# Minibinder design against a Pseudomonas Ig-like domain-containing protein

The target is an Ig-like domain-containing protein from Pseudomonas.

Target sequence: MMKIRAMAYVLFALTLPMLCTPVQAATWQICRMQLRILDVLKQPYPQLQARIEKVSPASPTVECPEEGTTMTFTPETPDYQSTLPRRQWPRKGQSAQVNYRYLDGVCKGDGNSYACRIKHYPLGGQ

Starting binder: QPPGEYSAQERQKLVQYVLANYGTPEQREKLLKYLNKLLEQAKVESNRRFIKLQIRFVKSQADQ

Predicted starting complex, target first:
Amino acid sequence: MMKIRAMAYVLFALTLPMLCTPVQAATWQICRMQLRILDVLKQPYPQLQARIEKVSPASPTVECPEEGTTMTFTPETPDYQSTLPRRQWPRKGQSAQVNYRYLDGVCKGDGNSYACRIKHYPLGGQ
Amino acid sequence: QPPGEYSAQERQKLVQYVLANYGTPEQREKLLKYLNKLLEQAKVESNRRFIKLQIRFVKSQADQ
């Protein structure tokens, strides 16, 4: 009885993937970026200003910022769950790696749907 | 949708080709030659932007 149920479980599991197409969940699009810190801006809230020196897209479909341009961002912990504490921010003139990631989706407002992009700026490996 | 714009299937095939052929310096060099030829021939702007994404990806791999 137990062996028959285990075998049926395996056979059932083997057939279910063919019948259930995976929902194509939105996937994080990742750009590894090497930055040179130019300044710490205070308005409208604390942000780093940096020049993008090198960009490495994680896949051929990722839209990354252009090298040589300037960006502003609030750095996050590597797991992108919180803002990096200010004492841990890279200083002017230092290099930093950011594993910039974005997720495209659809946002809704009163009767309208529109494309939106969630962005994160976790500091990467040291 | 403008006439001549790549379909989703055509875009996916190009991506799969790039991902199958970027692992060595020689492969990347051949890929870039091919992609630049595609870019020279492409007239539709969205197609040109898509090809440029492929080129950027391949070039970025040389820097790792």

All structures and shifts in binding described here are computed predictions, and none has been checked by experiment.

## Helix 3 and the C-terminal tail

The first step, F57M in the binder's helix 3, is predicted to weaken binding sharply. The phenylalanine lies against target P57, S59 and P60, whereas the methionine variant cannot be placed reliably on the target. Aromatic rings stack well on proline, and a flexible methionine probably cannot supply the same flat surface. The starting design remains the baseline, the best design so far, on which the next change is made.

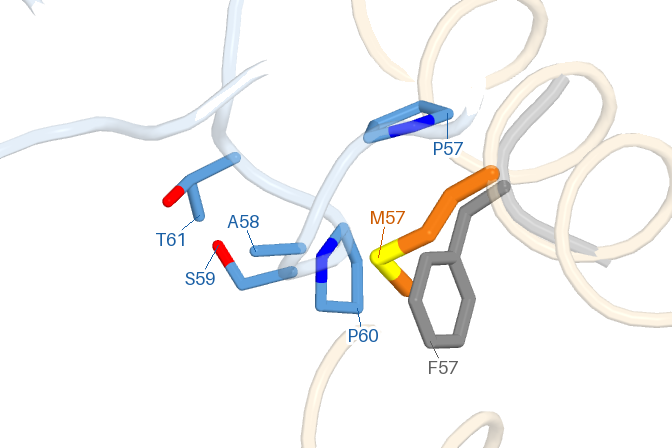
F57M laid onto the baseline pose, with the old side chain in gray, the new one in orange and target P57 to T61 in blue. In every panel, a dashed line is a polar contact in that particular model; a bond that most other predictions lack is treated as absent in the text.

R56H, also in helix 3, is predicted to weaken binding greatly and is dropped. The arginine rests on target C64 and hydrogen bonds to the backbone of C64 and P65. With histidine, no dependable complex emerges, perhaps because its short, rigid side chain cannot bring a donor to that backbone.

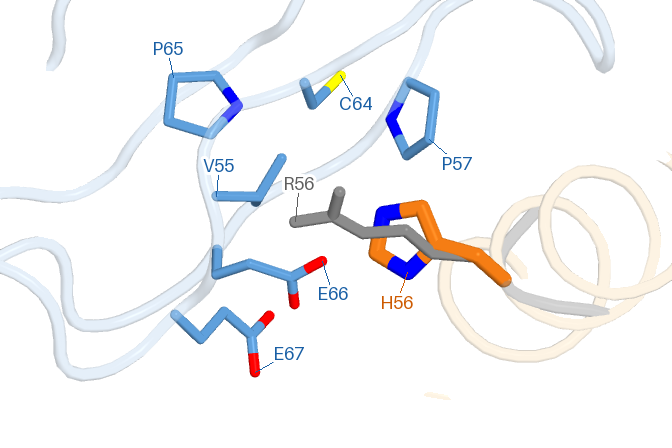
R56H laid onto the baseline pose, near target V55, P57, C64 and P65.

D63Y, in the binder's C-terminal tail, is predicted to strengthen binding greatly. The aspartate only rests against target K54, while tyrosine keeps that contact and adds a hydrogen bond to target E67. Its ring suits the lysine's hydrocarbon stem, and its hydroxyl likely suits a nearby glutamate better than a negative charge does. Binder R56 also shifts its packing from target C64 to P57, and binder Q64 loses its hydrogen bond to target S56. This design becomes the baseline.

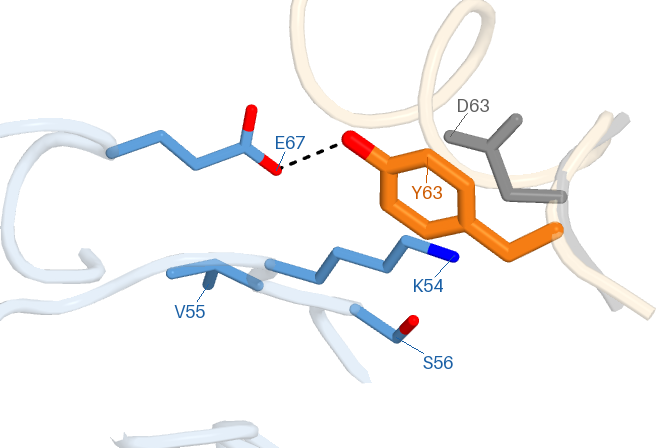
D63Y beside target K54, V55, S56 and E67.

With F57W, predicted binding is much weaker. In this baseline the phenylalanine covers target S59 and P60. Tryptophan extends to target P57 and A58 as well, and binder R56 regains its packing against target C64. These added contacts do not explain the loss, and the baseline keeps F57.

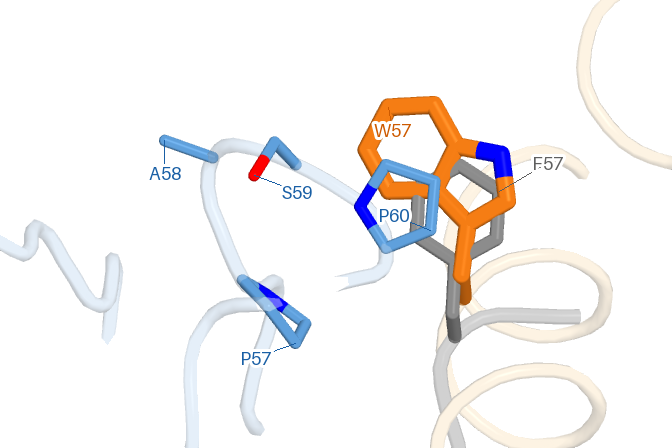
F57W against target P57, A58, S59 and P60.

Q54E, in helix 3, is predicted to weaken binding severely, so it is discarded. The glutamine hydrogen bonds to the backbone of target P60, and the glutamate variant has no trustworthy bound position. Proline's backbone offers only a carbonyl acceptor, so the likely cause is the exchange of an amide donor for a carboxylate that cannot donate.

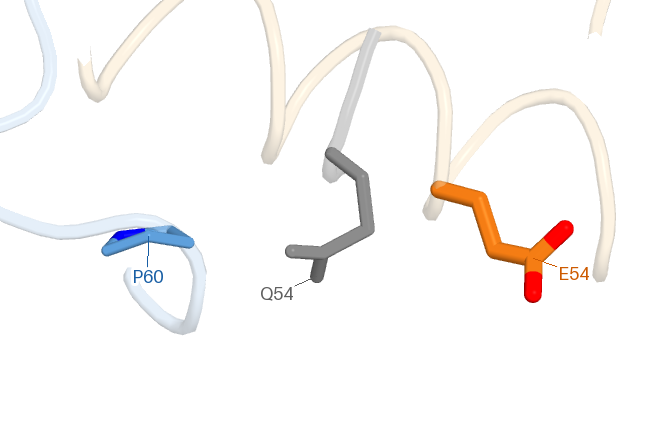
Q54E laid onto the baseline pose, next to target P60.

The combination L19M/L53Q/F57I also brings a large predicted weakening and is not kept. In the baseline, L19 of helix 1 touches target P60, binder L53 touches target E63, and binder F57 covers target S59 and P60. The variant cannot be placed with any certainty. Losing the aromatic ring may be enough, as F57M suggests, but the three effects cannot be separated.

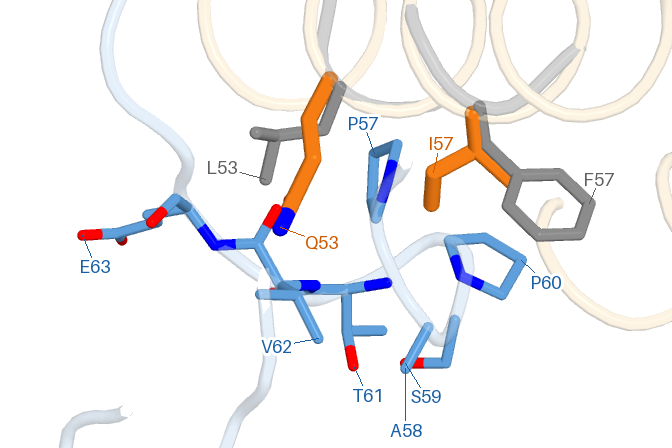
L53Q and F57I laid onto the baseline pose, along target P57 to E63.

## The supporting scaffold and the contact face

G23R, in the binder loop after helix 1, is predicted to strengthen binding and joins the baseline. Neither glycine nor arginine keeps a consistent contact with the target, though binder R56 again packs against target C64. That contact also appeared with F57W, so it does not readily explain the gain. An effect on loop shape or overall charge is possible.

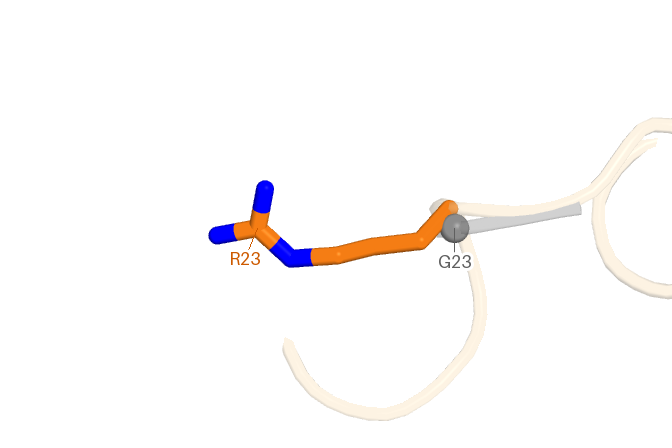
G23R, with the earlier binder laid onto the new pose.

L14V/Y34N/L53H is predicted to weaken binding heavily and is set aside. Binder L14 in helix 1 and Y34 in helix 2 have no lasting target contacts, while binder L53 lies against target E63. No reliable complex is found after the changes. Valine and asparagine may destabilize the helices, or histidine may fit poorly at the interface, but none is tested alone.

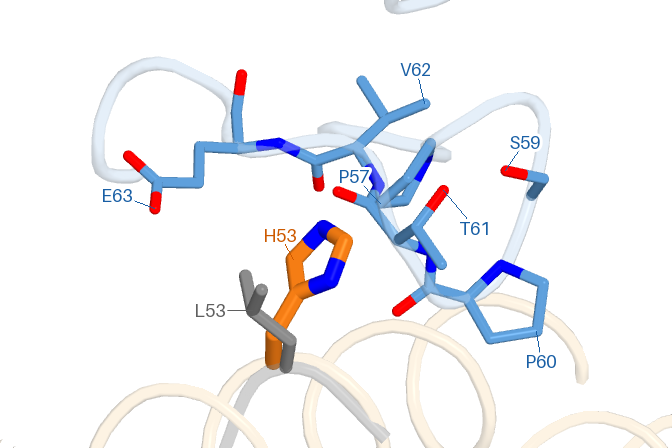
L53H laid onto the baseline pose, near target P60, T61, V62 and E63.

L19V, in helix 1, gives far weaker predicted binding. Valine still touches target P60, as leucine does, but contacts disappear elsewhere: binder S60 leaves target S56, and binder Y63 loses both target K54 and E67. The shorter side chain may alter how the whole binder sits, pulling the tail away. Leucine stays.

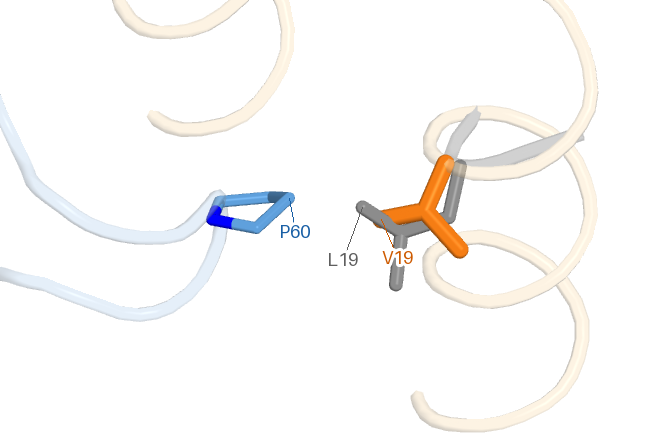
L19V beside target P60, with the earlier binder laid onto the new pose.

Q9L/L38Y/Y63W is predicted to weaken binding by a wide margin and is not adopted. Binder positions 9 and 38 make no persistent target contact before or after. At binder position 63, tryptophan keeps tyrosine's packing on target K54 and V55 and adds R32 and S56, but loses the hydrogen bond to target E67. Binder Q64 regains its bond to target S56. The lost bond may outweigh these additions, although the two helix changes could also contribute.

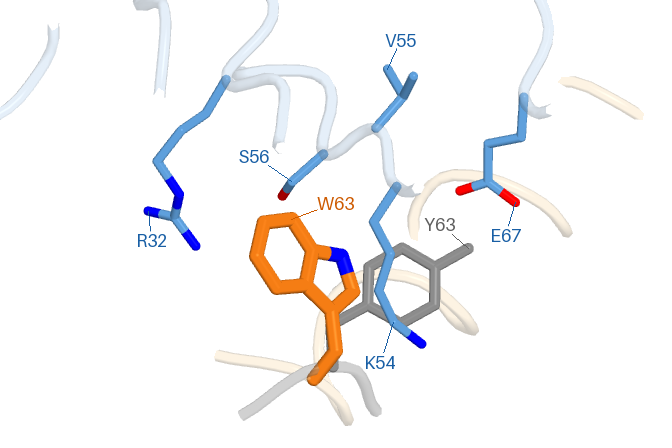
Y63W among target R32, K54, V55, S56 and E67.

## Around the target's prolines and E67

L53I/R56Q/F57W, all in helix 3, is predicted to strengthen binding and becomes the baseline. Isoleucine keeps leucine's contact with target E63, which binder R49 now touches too. Glutamine retains arginine's packing on target V55 and its bond to the P65 backbone, giving up target C64 and gaining P57. Tryptophan adds target P57 to the S59 and P60 contacts of phenylalanine.

F57W alone was strongly unfavorable on an earlier baseline, so its value may depend on its neighbors, with the smaller glutamine perhaps leaving room for the larger ring. No single change can be given the credit.

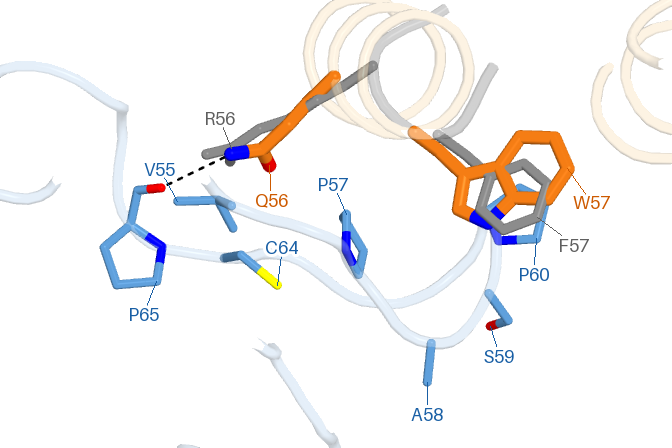
R56Q and F57W with target V55, P57, S59, P60, C64 and P65.

For L19T/I53A/Y63F, the prediction is much weaker binding, and the baseline stands. Threonine only grazes target P60, where leucine sat against it, and alanine still reaches target E63. Phenylalanine loses tyrosine's hold on target K54 and E67. A new salt bridge from binder K52 to target E66 and packing of binder Q54 on target P60 apparently fail to compensate.

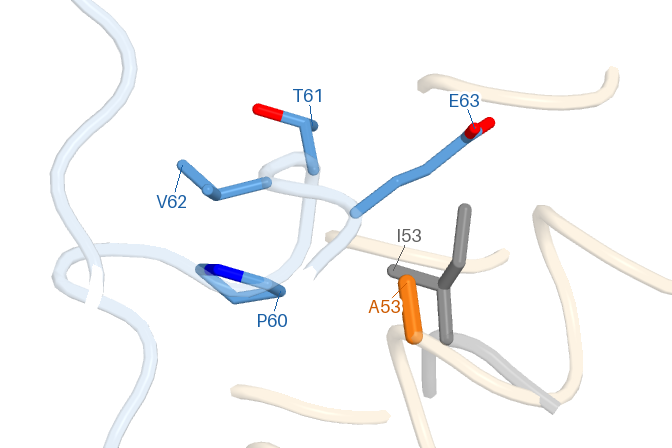
I53A beside target P60, T61, V62 and E63.

Y63F alone is predicted to weaken binding sharply. Removing just the hydroxyl costs both the hydrogen bond to target E67 and the packing on target K54, which suggests that the bond holds the ring in place. This change could account for much of the previous step's loss. Tyrosine is retained.

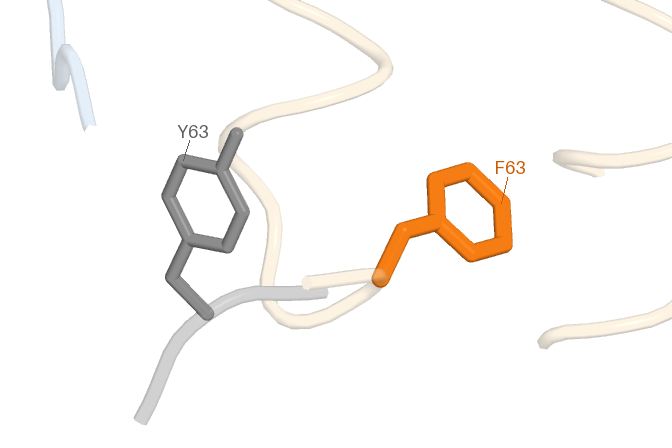
Y63F, with the earlier binder laid onto the new pose.

Q54N leads to a steep predicted weakening and is dropped. Glutamine hydrogen bonds to the backbone of target P60, while asparagine only brushes that residue, and binder I53 picks up a contact with target T61. Asparagine has the same amide on a chain one carbon shorter. Together with Q54E, this suggests that the position needs both a donor and enough reach.

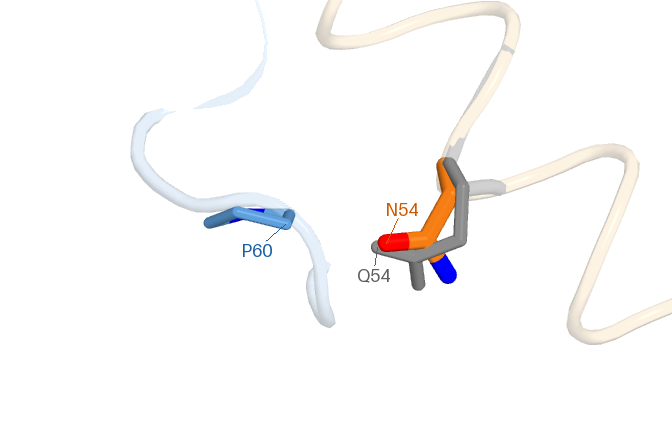
Q54N next to target P60, with the earlier binder laid onto the new pose.

Q56L is predicted to weaken binding greatly, so glutamine stays. It lies against target V55 and P57 and bonds to the P65 backbone, whereas the leucine variant finds no convincing bound arrangement. Leucine is similar in size but its side chain cannot hydrogen bond, which points to the backbone bond as the important feature.

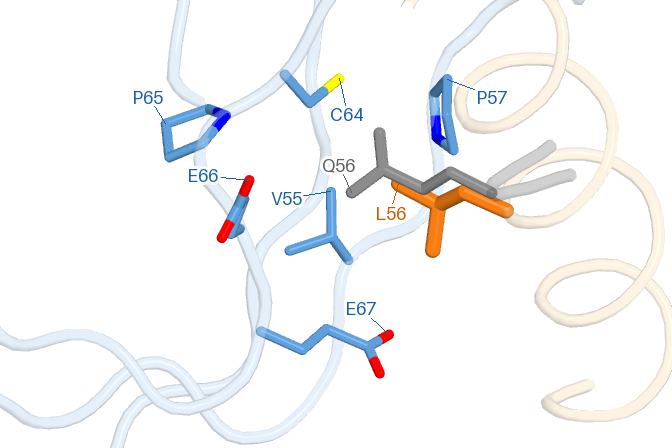
Q56L near target V55, P57, C64 and P65.

With V44Y/I53A/Y63D, binding is predicted to be far weaker, and the changes are discarded. Binder position 44, in a loop, has no stable target contact with either residue. Alanine trades isoleucine's packing on target E63 for glancing contacts along P60 to E63. Aspartate keeps target K54 but loses the bond to E67, reversing an earlier favorable change and probably contributing to the loss. Binder Q54 gains packing on target P60, while binder S60 leaves target S56.

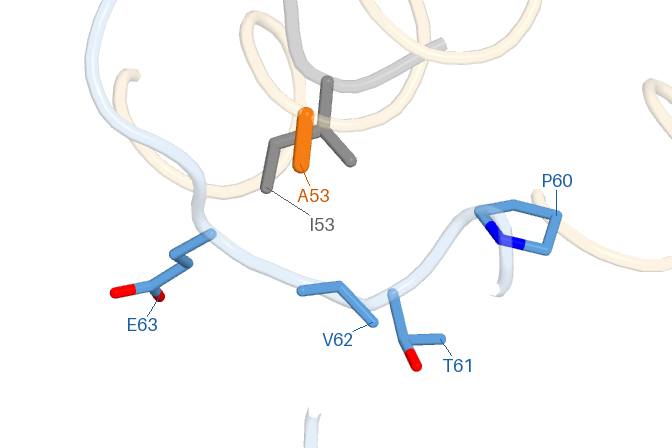
I53A along target P60 to E63.

L19R/W57F/Y63L is predicted to weaken binding severely and is not carried forward. In the baseline, these binder positions cover target P60, the P57 to P60 loop, and K54 and E67, respectively. The variant has no dependable placement. Arginine brings charge to a nonpolar contact and leucine lacks tyrosine's hydroxyl, so either could be responsible, as could the smaller ring at binder position 57.

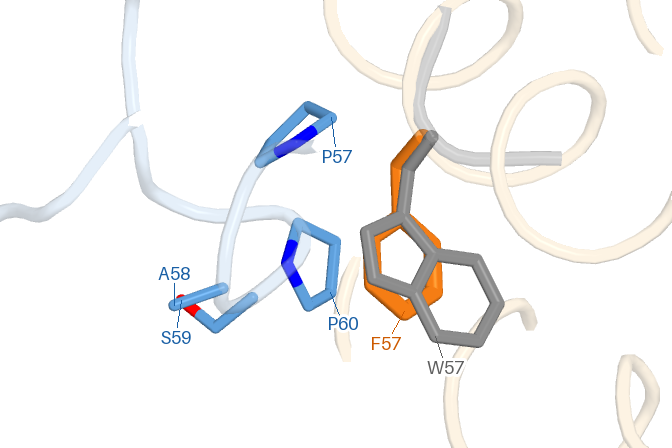
W57F against target P57, A58, S59 and P60.

## The whole interface

The best design carries G23R/L53I/R56Q/F57W/D63Y and is predicted to bind much more strongly than the starting binder, with a confidently modelled interface.

Final binder: QPPGEYSAQERQKLVQYVLANYRTPEQREKLLKYLNKLLEQAKVESNRRFIKIQIQWVKSQAYQ

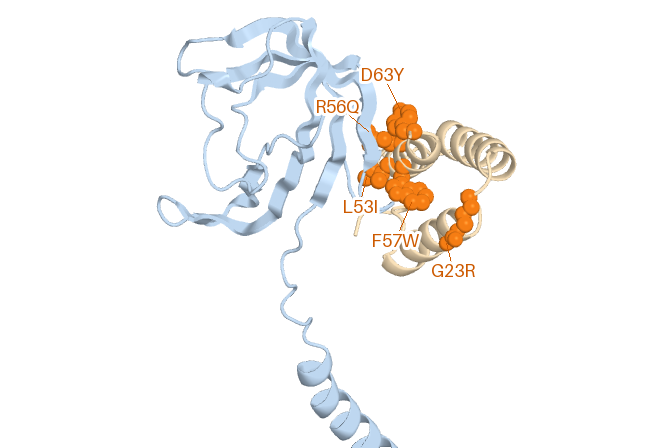
The final complex, with the target in pale blue, the binder in pale orange and the side chains that differ from the start as orange spheres.

The predictions favor a binder that covers the target's P57 to P60 loop with nonpolar side chains. Binder V15 and L19 meet target P60, and leucine is preferred to the shorter valine at 19. Binder position 57 favors an aromatic ring, with tryptophan coming out ahead only in the design that also has I53 and Q56. Binder I53 lies against target E63, which forms a salt bridge with binder R49, and binder S60 rests on target S56.

Around this patch, the predictions favor hydrogen bond donors of suitable length. On the binder, these are glutamine at 54 for the target's P60 backbone, glutamine or arginine at 56 for its P65 backbone, and tyrosine at 63 to bond with target E67 while lying on K54. Arginine at binder position 23 is also favored, for reasons the contacts leave unclear.

The predictions disfavor removing those donors or cutting their reach, and replacing the ring at binder position 57 with an aliphatic chain. Alanine, glutamine and histidine at binder position 53 appear only in unfavorable combinations, so the case against them is less direct. Extra contact is a poor guide by itself, since a bulkier side chain can touch more of this target and still weaken predicted binding.